The target is a hydrolase from Caudoviricetes, with the sequence: MATLIDYTQIAIPDDPAKLGLTYIAGPMTLVGPPTWNYPAFDDMANRLRAVGIPVISPHELHPASEDTPWDWYLRRDLTQLVKCSRIVMLKDWHLSRGARLEHEVAMSLEMDVYYPHDYASLGI

The starting minibinder has the sequence: NRKREVKSNAIQAKETLASGDKELIKEFKEATEEILEEYKEAGQEELYEAYMGLYKEFMEELNQ

Backbone model:
């Protein structure tokens, strides 16, 4: 179970590139309990932070629950996504409708997008 | 950018087939079919053709 972080103190920046915040997207509900794919999200967050890249990640934003509606998660996740200038796509991201949606938003916001074959360019 | 997206998914297609994981293979197939329908409905012809190529190669290898 991931440690929860309150990201609400970070405002939507006028120039997201100055903050350099990185969002992590990938399958969570597709994997489901018991892990919700949290180890993959934790591993990525740790790797990014180790090279000095600041991270906002949905696995640290709210606990996963089968009882919480998907649109509740999406509203909260999108609110944080729009603060970021970079998105990192986890393995199997295209299997997740939520991750595909976040990817399309990131493309529309002209965020820097990184796929598993691109990780070396970030030093991770 | 969109070429890098397709490249990422093509690599994952090969890894998925190599895994022998029947449930993952089924999920990958179904997700790619969803992507194709989404791009067709959106009129994104170039992306549709790229994912159709990926899909055809995936299905050819799956049926061997």
């Amino acid at each position: 179970m991931a440690t929860l972080i309150d990201y609400t103190q970070i405002a939507i920046p006028d120039d997201p590139a100055k903050l350099g915040l990185t969002y992590i997207a990938g399958p969570m509900t597709l994997v489901g309990p018991p892990t919700w794919n949290y180890p993959a999200f934790d591993d990525m967050a740790n790797r990014l932070r180790a090279v000095g890249i600041p991270v906002i990640s949905p696995h640290e934003l709210h606990p996963a629950s089968e009882d919480t509606p998907w649109d509740w998660y999406l509203r909260r996740d999108l609110t944080q996504l729009v603060k970021c200038s970079r998105i990192v796509m986890l393995k199997d991201w295209h299997l997740s409708r939520g991750a595909r949606l976040e990817h399309e938003v990131a493309m529309s916001l002209e965020m820097d997008v990184y796929y598993p074959h691109d990780y070396a360019s970030l030093g991770i | 950018n969109r070429k890098r997206e397709v490249k990422s998914n093509a690599i994952q297609a090969k890894e998925t087939l190599a895994s022998g994981d029947k449930e993952l293979i089924k999920e990958f197939k179904e997700a790619t079919e969803e992507i194709l329908e989404e791009y067709k409905e959106a009129g994104q012809e170039e992306l549709y053709e790229a994912y159709m190529g990926l899909y055809k190669e995936f299905m050819e290898e799956l049926n061997q």

Every structure here is modelled, and every verdict on binding comes from a computed assessment of the interface rather than a measurement.

The first mutant changes leucine 24 to arginine and phenylalanine 28 to isoleucine, both in the binder's second helix. Predicted affinity falls relative to the parent, the best design so far, which at this point is the starting sequence. Leu24 only grazes target Leu95, whereas Arg24 forms a salt bridge with target Asp92. Ile28 still rests on Leu95 but loses the contact that Phe28 makes with target His94. The new charge pair apparently does not make up for the missing ring, and the parent is kept.

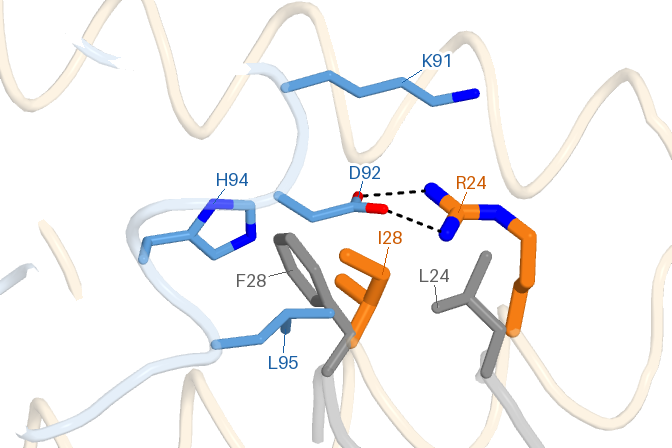
Leucine 24 to arginine and phenylalanine 28 to isoleucine, with old side chains in gray, new ones in orange, and target residues, including Asp92, His94 and Leu95, in blue. Here and below, any dashes link polar atoms that lie close in one sampled model; the description keeps to bonds found in a majority of the models.

Changing alanine 31 to asparagine, in the same helix, is expected to hurt binding. Ala31 lies against target His94 and Leu95, and the mutant cannot be placed reliably on the target. A larger, polar side chain probably fits poorly where a methyl group sits snugly.

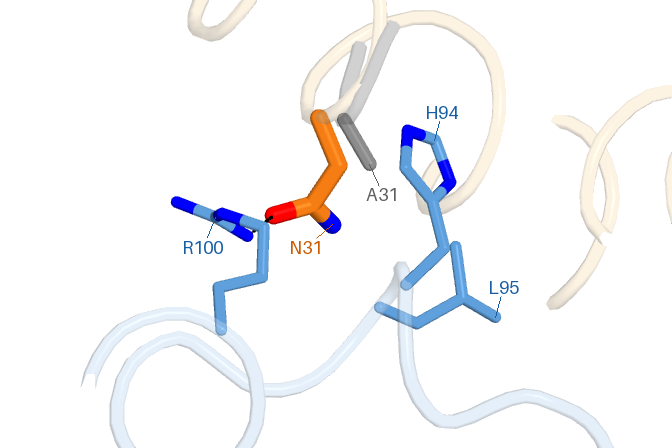
Alanine 31 to asparagine, beside target His94, Leu95 and Arg100.

In the first helix, serine 8 to histidine is combined with glutamine 12 to lysine, and predicted affinity falls sharply. In the parent, Ser8 sits against target Tyr115, while Gln12 skims the target from Lys91 to His94. The mutant has no dependable bound structure. Histidine may be too bulky, or lysine may be repelled by Lys91, but their effects cannot be separated.

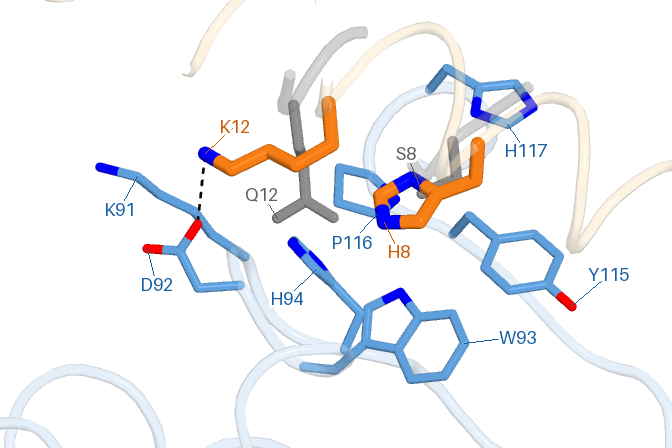
Serine 8 to histidine and glutamine 12 to lysine, with target Lys91, Asp92, Trp93 and Tyr115.

Two acidic side chains are shortened next, glutamate 15 to aspartate in the first helix and glutamate 34 to aspartate in the second. Predicted affinity is essentially unchanged. Position 15 loses a faint contact with target Lys91, and the salt bridge from position 34 to target Arg100 dwindles to a light touch. Meanwhile, binder Gln12 gains a hydrogen bond to the backbone of target Asp92, which may offset these losses. Neither mutation is retained.

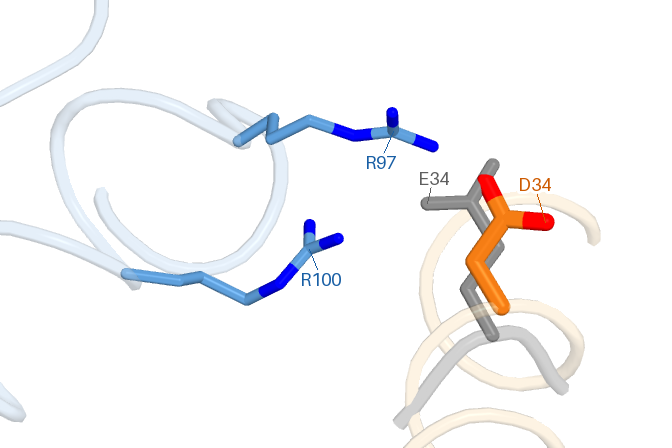
Glutamate 34 to aspartate, near target Arg97 and Arg100.

Glutamate 5 to leucine in the first helix, with glutamate 38 to aspartate in the second, is predicted to diminish binding. Glu5 nestles against target Trp93, His103 and Tyr115, though it is close to the like charge of target Glu104. Glu38 forms a salt bridge with target Arg100. The mutant's placement is uncertain, so one can only infer that branched leucine fits poorly or that aspartate is too short for the bridge.

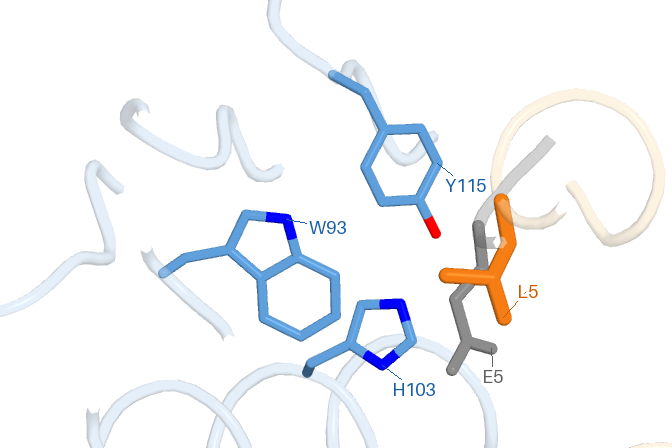
Glutamate 5 to leucine, among target Trp93, His103 and Tyr115.

With arginine 2 to asparagine and serine 8 to methionine, both in the first helix, predicted affinity drops steeply. The parent's Arg2 pairs with target Glu104 and lies along target Met107, while Ser8 meets target Tyr115. No trustworthy arrangement emerges for the mutant. Asparagine lacks the reach and charge of arginine, and methionine again adds bulk at position 8, so either could contribute.

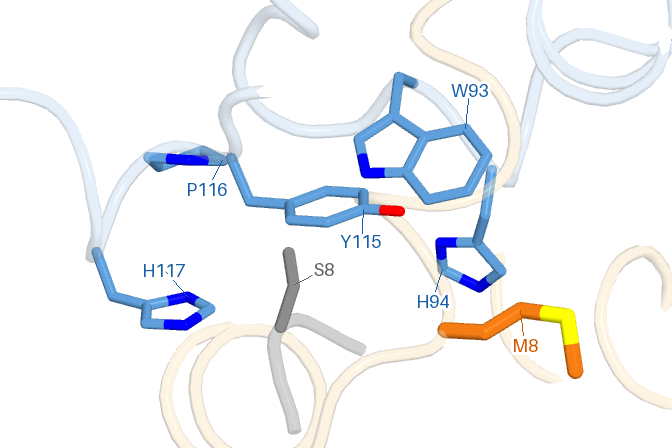
Serine 8 to methionine, with the mutant laid onto the parent's pose near target Trp93, His94 and Tyr115.

Another first-helix mutant changes lysine 7 to leucine and glutamine 12 to glutamate, and it is predicted to boost binding. Leu7 leans on target His117 as the lysine does, but offers an entirely nonpolar side chain. Where Gln12 makes only glancing contacts, Glu12 lies against target Lys91 and hydrogen bonds to the backbone of target Asp92, despite that residue's negative charge. The gain could come from either site, and both mutations pass into the new parent.

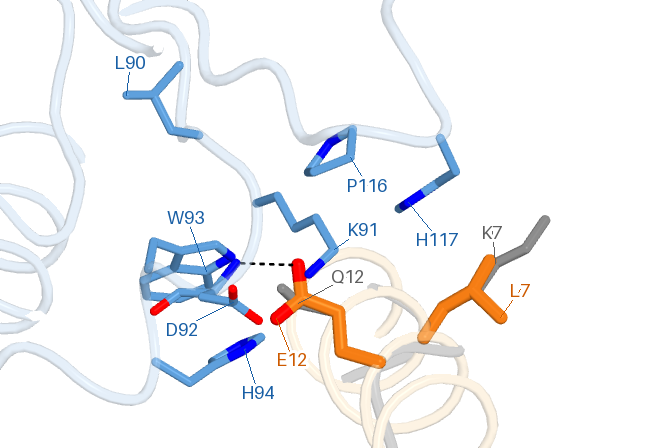
Lysine 7 to leucine and glutamine 12 to glutamate, with target Lys91, Asp92 and His117.

On this parent, the single mutation of serine 8 to phenylalanine is expected to hurt binding severely. Ser8 now hydrogen bonds to target Trp93 as well as touching target Tyr115, whereas the mutant finds no convincing position. Phenylalanine cannot make that bond and probably has too little room. This result suggests that bulk at position 8 also harms the histidine and methionine mutants.

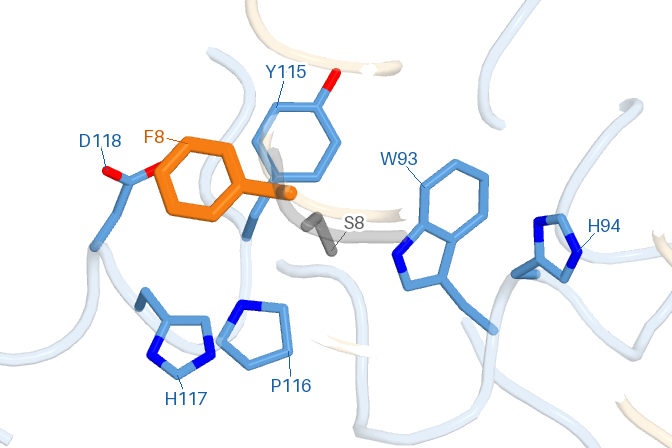
Serine 8 to phenylalanine, beside target Trp93, Tyr115 and His117.

Two charges in the first helix are reversed, arginine 4 to glutamate and glutamate 15 to lysine, and predicted affinity falls. On the target, Arg4 hydrogen bonds to the backbone of Val113, lies on Tyr115 and forms a salt bridge with Asp118. Glu4 keeps the Tyr115 contact and bonds to His117, but it gives up the backbone bond and brings a like charge to Asp118, a plausible cause of the decline. Lys15 makes no lasting contact, and binder Glu12 loses its bond to target Asp92.

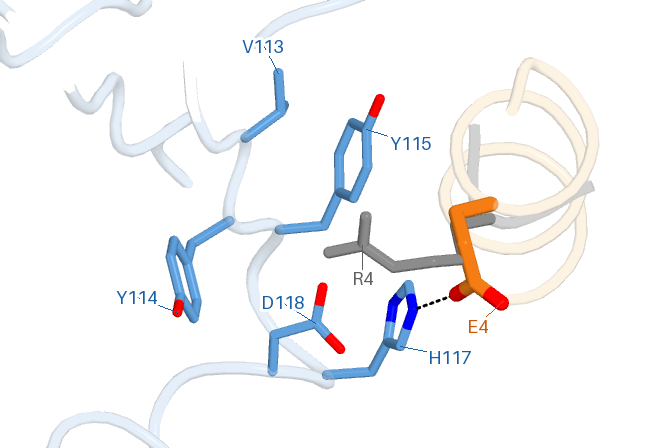
Arginine 4 to glutamate, with target Val113, Tyr115, His117 and Asp118.

Mutating asparagine 1 to serine, in the loop at the binder's amino terminus, leaves predicted affinity about where it is. Neither side chain engages the target consistently, which fits the outcome, and the parent keeps Asn1.

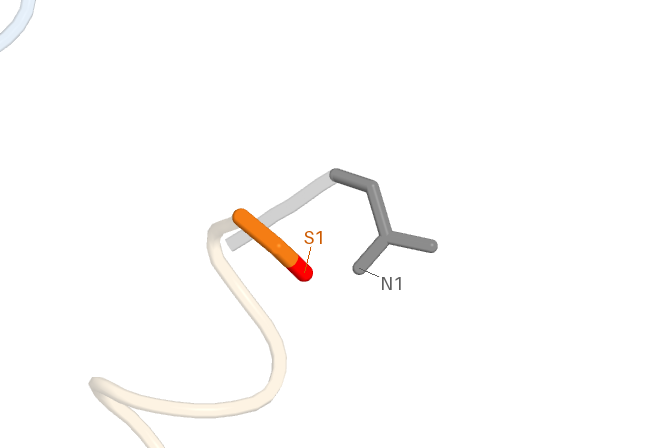
Asparagine 1 to serine, with the parent laid onto the mutant's pose and no target residue close enough to be drawn.

When the first helix carries asparagine 9 to phenylalanine, predicted affinity rises greatly. Both residues lie against target His94, so the partner stays the same. The likely difference is the quality of the contact, since an aromatic ring offers histidine a broad, flat face and costs less to remove from water than an amide does. As the only mutation, Phe9 accounts for the gain, and it joins the parent.

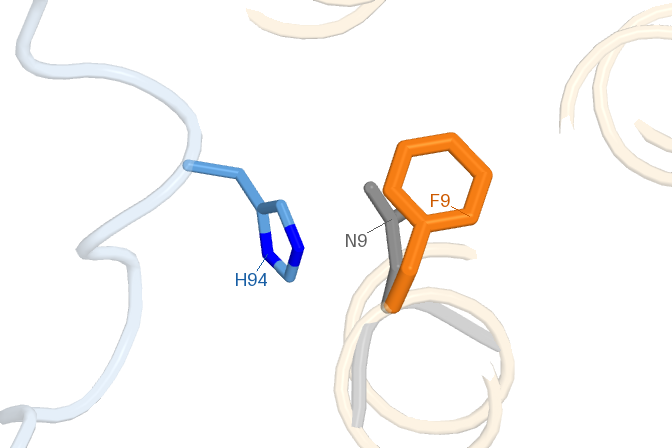
Asparagine 9 to phenylalanine, next to target His94.

Leucine 7 to glutamate, together with alanine 31 to valine, is expected to hurt binding. Glu7 trades nonpolar contact with target His117 for a hydrogen bond, and Val31 touches target Leu95 just as Ala31 does. Elsewhere, binder Tyr39 loses its hydrogen bond to target Glu104. These contacts give no clear cause, although the result agrees with the earlier sign that position 31 has little spare room.

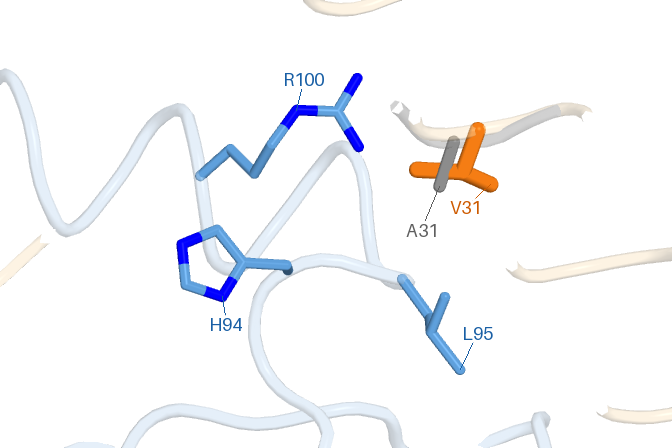
Alanine 31 to valine, beside target His94, Leu95 and Arg100.

The first-helix pair of arginine 2 to leucine and isoleucine 11 to valine is predicted to diminish binding greatly. Neither shorter side chain holds on to the target: position 2 loses its salt bridge with Glu104 and its contact with Met107, and position 11 leaves His117. Binder Glu5 is no longer near the like charge of Glu104, but binder Tyr39 also loses its bond there. Together, the losses may loosen the helix's grip.

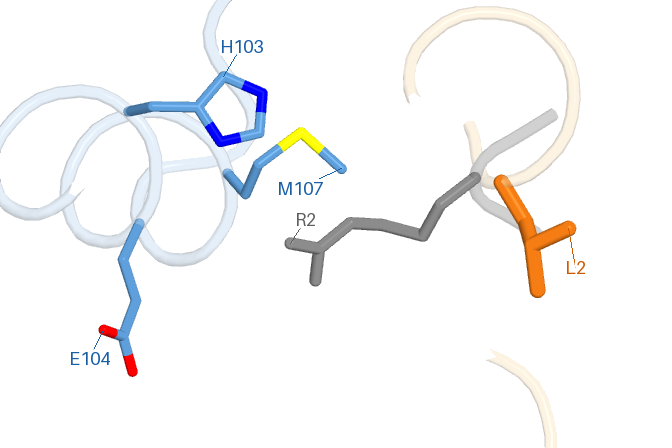
Arginine 2 to leucine, near target His103, Glu104 and Met107.

Glutamate 5 to threonine is then paired with leucine 24 to isoleucine, and predicted affinity falls a long way. In the parent, Glu5 reaches target Trp93, His103 and Tyr115, while Leu24 merely brushes target Leu95. The mutant's contacts are too uncertain to read. Threonine may be too short to reach the aromatic rings, and both replacements branch next to the backbone, which tends to suit helices less well.

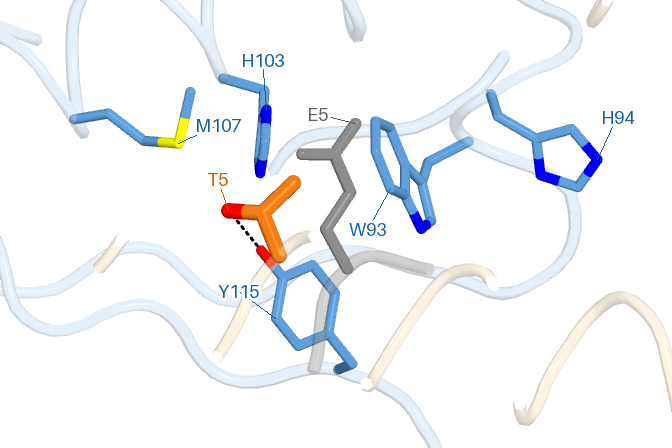
Glutamate 5 to threonine, among target Trp93, His103 and Tyr115.

In the second helix, phenylalanine 28 to proline and glutamate 34 to arginine are expected to hurt binding badly. Phe28 covers target Leu95 and Glu34 pairs with target Arg100, but the mutant has no well-defined binding mode. Both mutations are plausible causes, because proline disrupts a helix's backbone hydrogen bonding and arginine would face another positive charge.

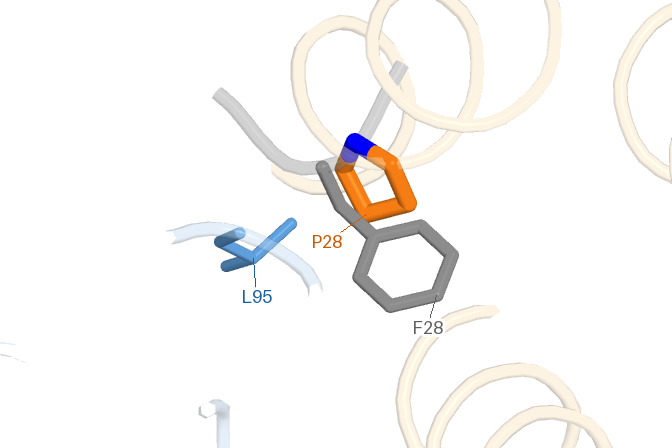
Phenylalanine 28 to proline, next to target Leu95.

Combining phenylalanine 9 to tyrosine with tyrosine 51 to serine, the latter in the third helix, brings a large fall in predicted affinity. The parent's Phe9 presses on target His94, which Tyr51 just reaches, and the mutant cannot be positioned with confidence. The added hydroxyl at position 9 may be hard to accommodate, or removing the ring at position 51 may weaken the support around this contact.

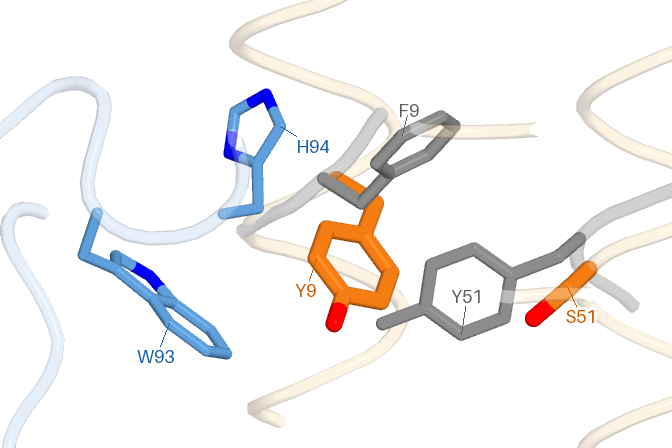
Phenylalanine 9 to tyrosine and tyrosine 51 to serine, with target Trp93 and His94.

Glutamate 5 to glutamine, together with glutamate 27 to methionine in the second helix, is expected to help binding. Gln5 preserves the contacts with target Trp93, His103 and Tyr115 while removing the negative charge beside target Glu104. Glu27 hardly reaches target Leu30 and Leu95, whereas nonpolar Met27 settles against Leu30. Either change could explain the gain, which comes even though binder Tyr39 loses its hydrogen bond to Glu104. This mutant becomes the parent.

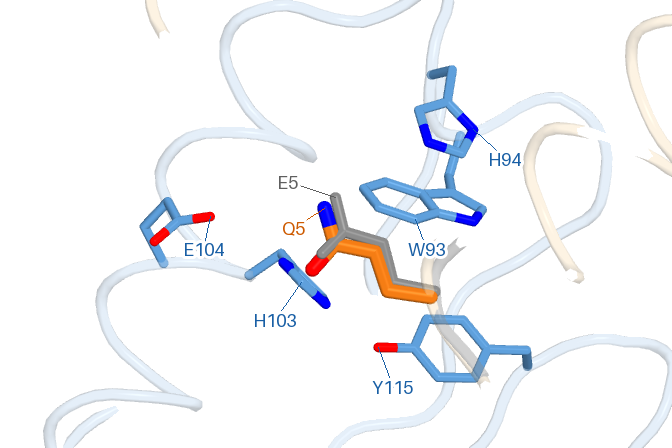
Glutamate 5 to glutamine, with target Trp93, His103, Glu104 and Tyr115.

With arginine 2 to phenylalanine and leucine 7 to glutamine, predicted affinity holds roughly steady. Phe2 gives up the arginine's contacts with target Glu104 and Met107, while Gln7 stays against target His117 and adds a hydrogen bond to it. The two effects may cancel, or Arg2 may matter less than its contacts suggest. The parent is unchanged.

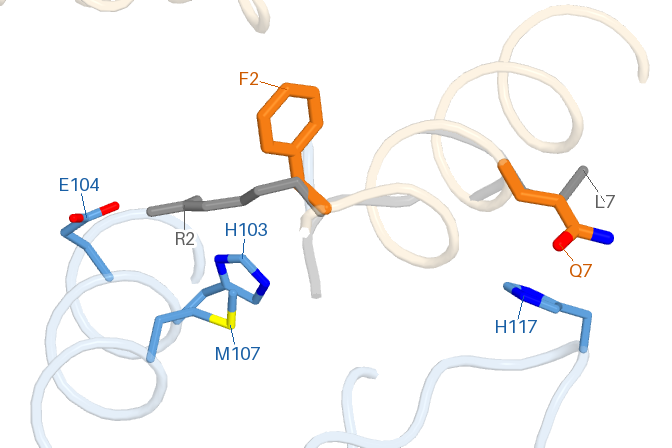
Arginine 2 to phenylalanine and leucine 7 to glutamine, with target Glu104, Met107 and His117.

Changing phenylalanine 9 to glutamate and leucine 24 to tyrosine is predicted to diminish binding drastically. The parent sets Phe9 against target His94 and Leu24 at the edge of target Leu95, while the mutant yields no reliable complex. Exchanging the ring for a charge is the likelier cause, given the effect of Phe9 on its own, but Tyr24 may also contribute.

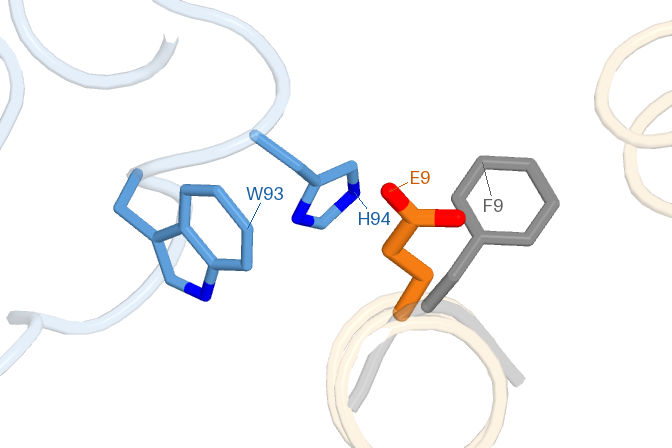
Phenylalanine 9 to glutamate, beside target Trp93 and His94.

The best design overall therefore carries glutamate 5 to glutamine, lysine 7 to leucine, asparagine 9 to phenylalanine, glutamine 12 to glutamate and glutamate 27 to methionine. Its predicted affinity is far above that of the starting design, and its interface is modelled with confidence.

Its sequence is: NRKRQVLSFAIEAKETLASGDKELIKMFKEATEEILEEYKEAGQEELYEAYMGLYKEFMEELNQ

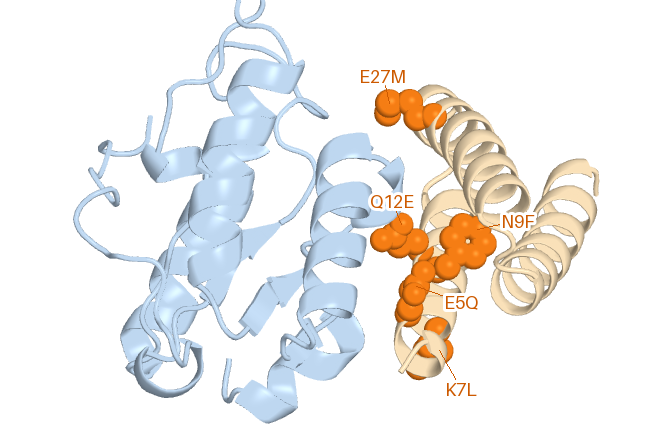
The whole final complex, with the target in pale blue, the binder in pale orange and the side chains that differ from the start as orange spheres.

Against this target, the predictions favor a binder whose first helix fits closely to the aromatic surface of Trp93, His94, His103, Tyr115 and His117. The clearest preferences, each isolated by a single mutation, are phenylalanine at position 9 against target His94 and a small residue, serine, at position 8 beside target Trp93 and Tyr115. Paired mutations give more tentative support to neutral glutamine at position 5 near target Glu104, arginine at position 4 facing target Asp118, and leucine and isoleucine at positions 7 and 11 on target His117. The same holds for glutamate at position 12, which in the final model hydrogen bonds to His94, as does binder Tyr51.

Along the second helix, the favored pattern is nonpolar cover for target Leu30 and Leu95, supplied by Met27, Phe28 and a compact Ala31, followed by Glu34, Ile35 and Glu38 around target Arg100. Position 1 appears tolerant, and the salt bridges at positions 2 and 34 can each be lost without net predicted cost in some combinations. The predictions argue most directly against bulk at position 8 and a larger residue at position 31. With less certainty, they also discourage branched residues at position 5, loss of the rings at positions 9, 28 and 51, proline within a contact helix, and like charges facing target Asp118 or Arg100.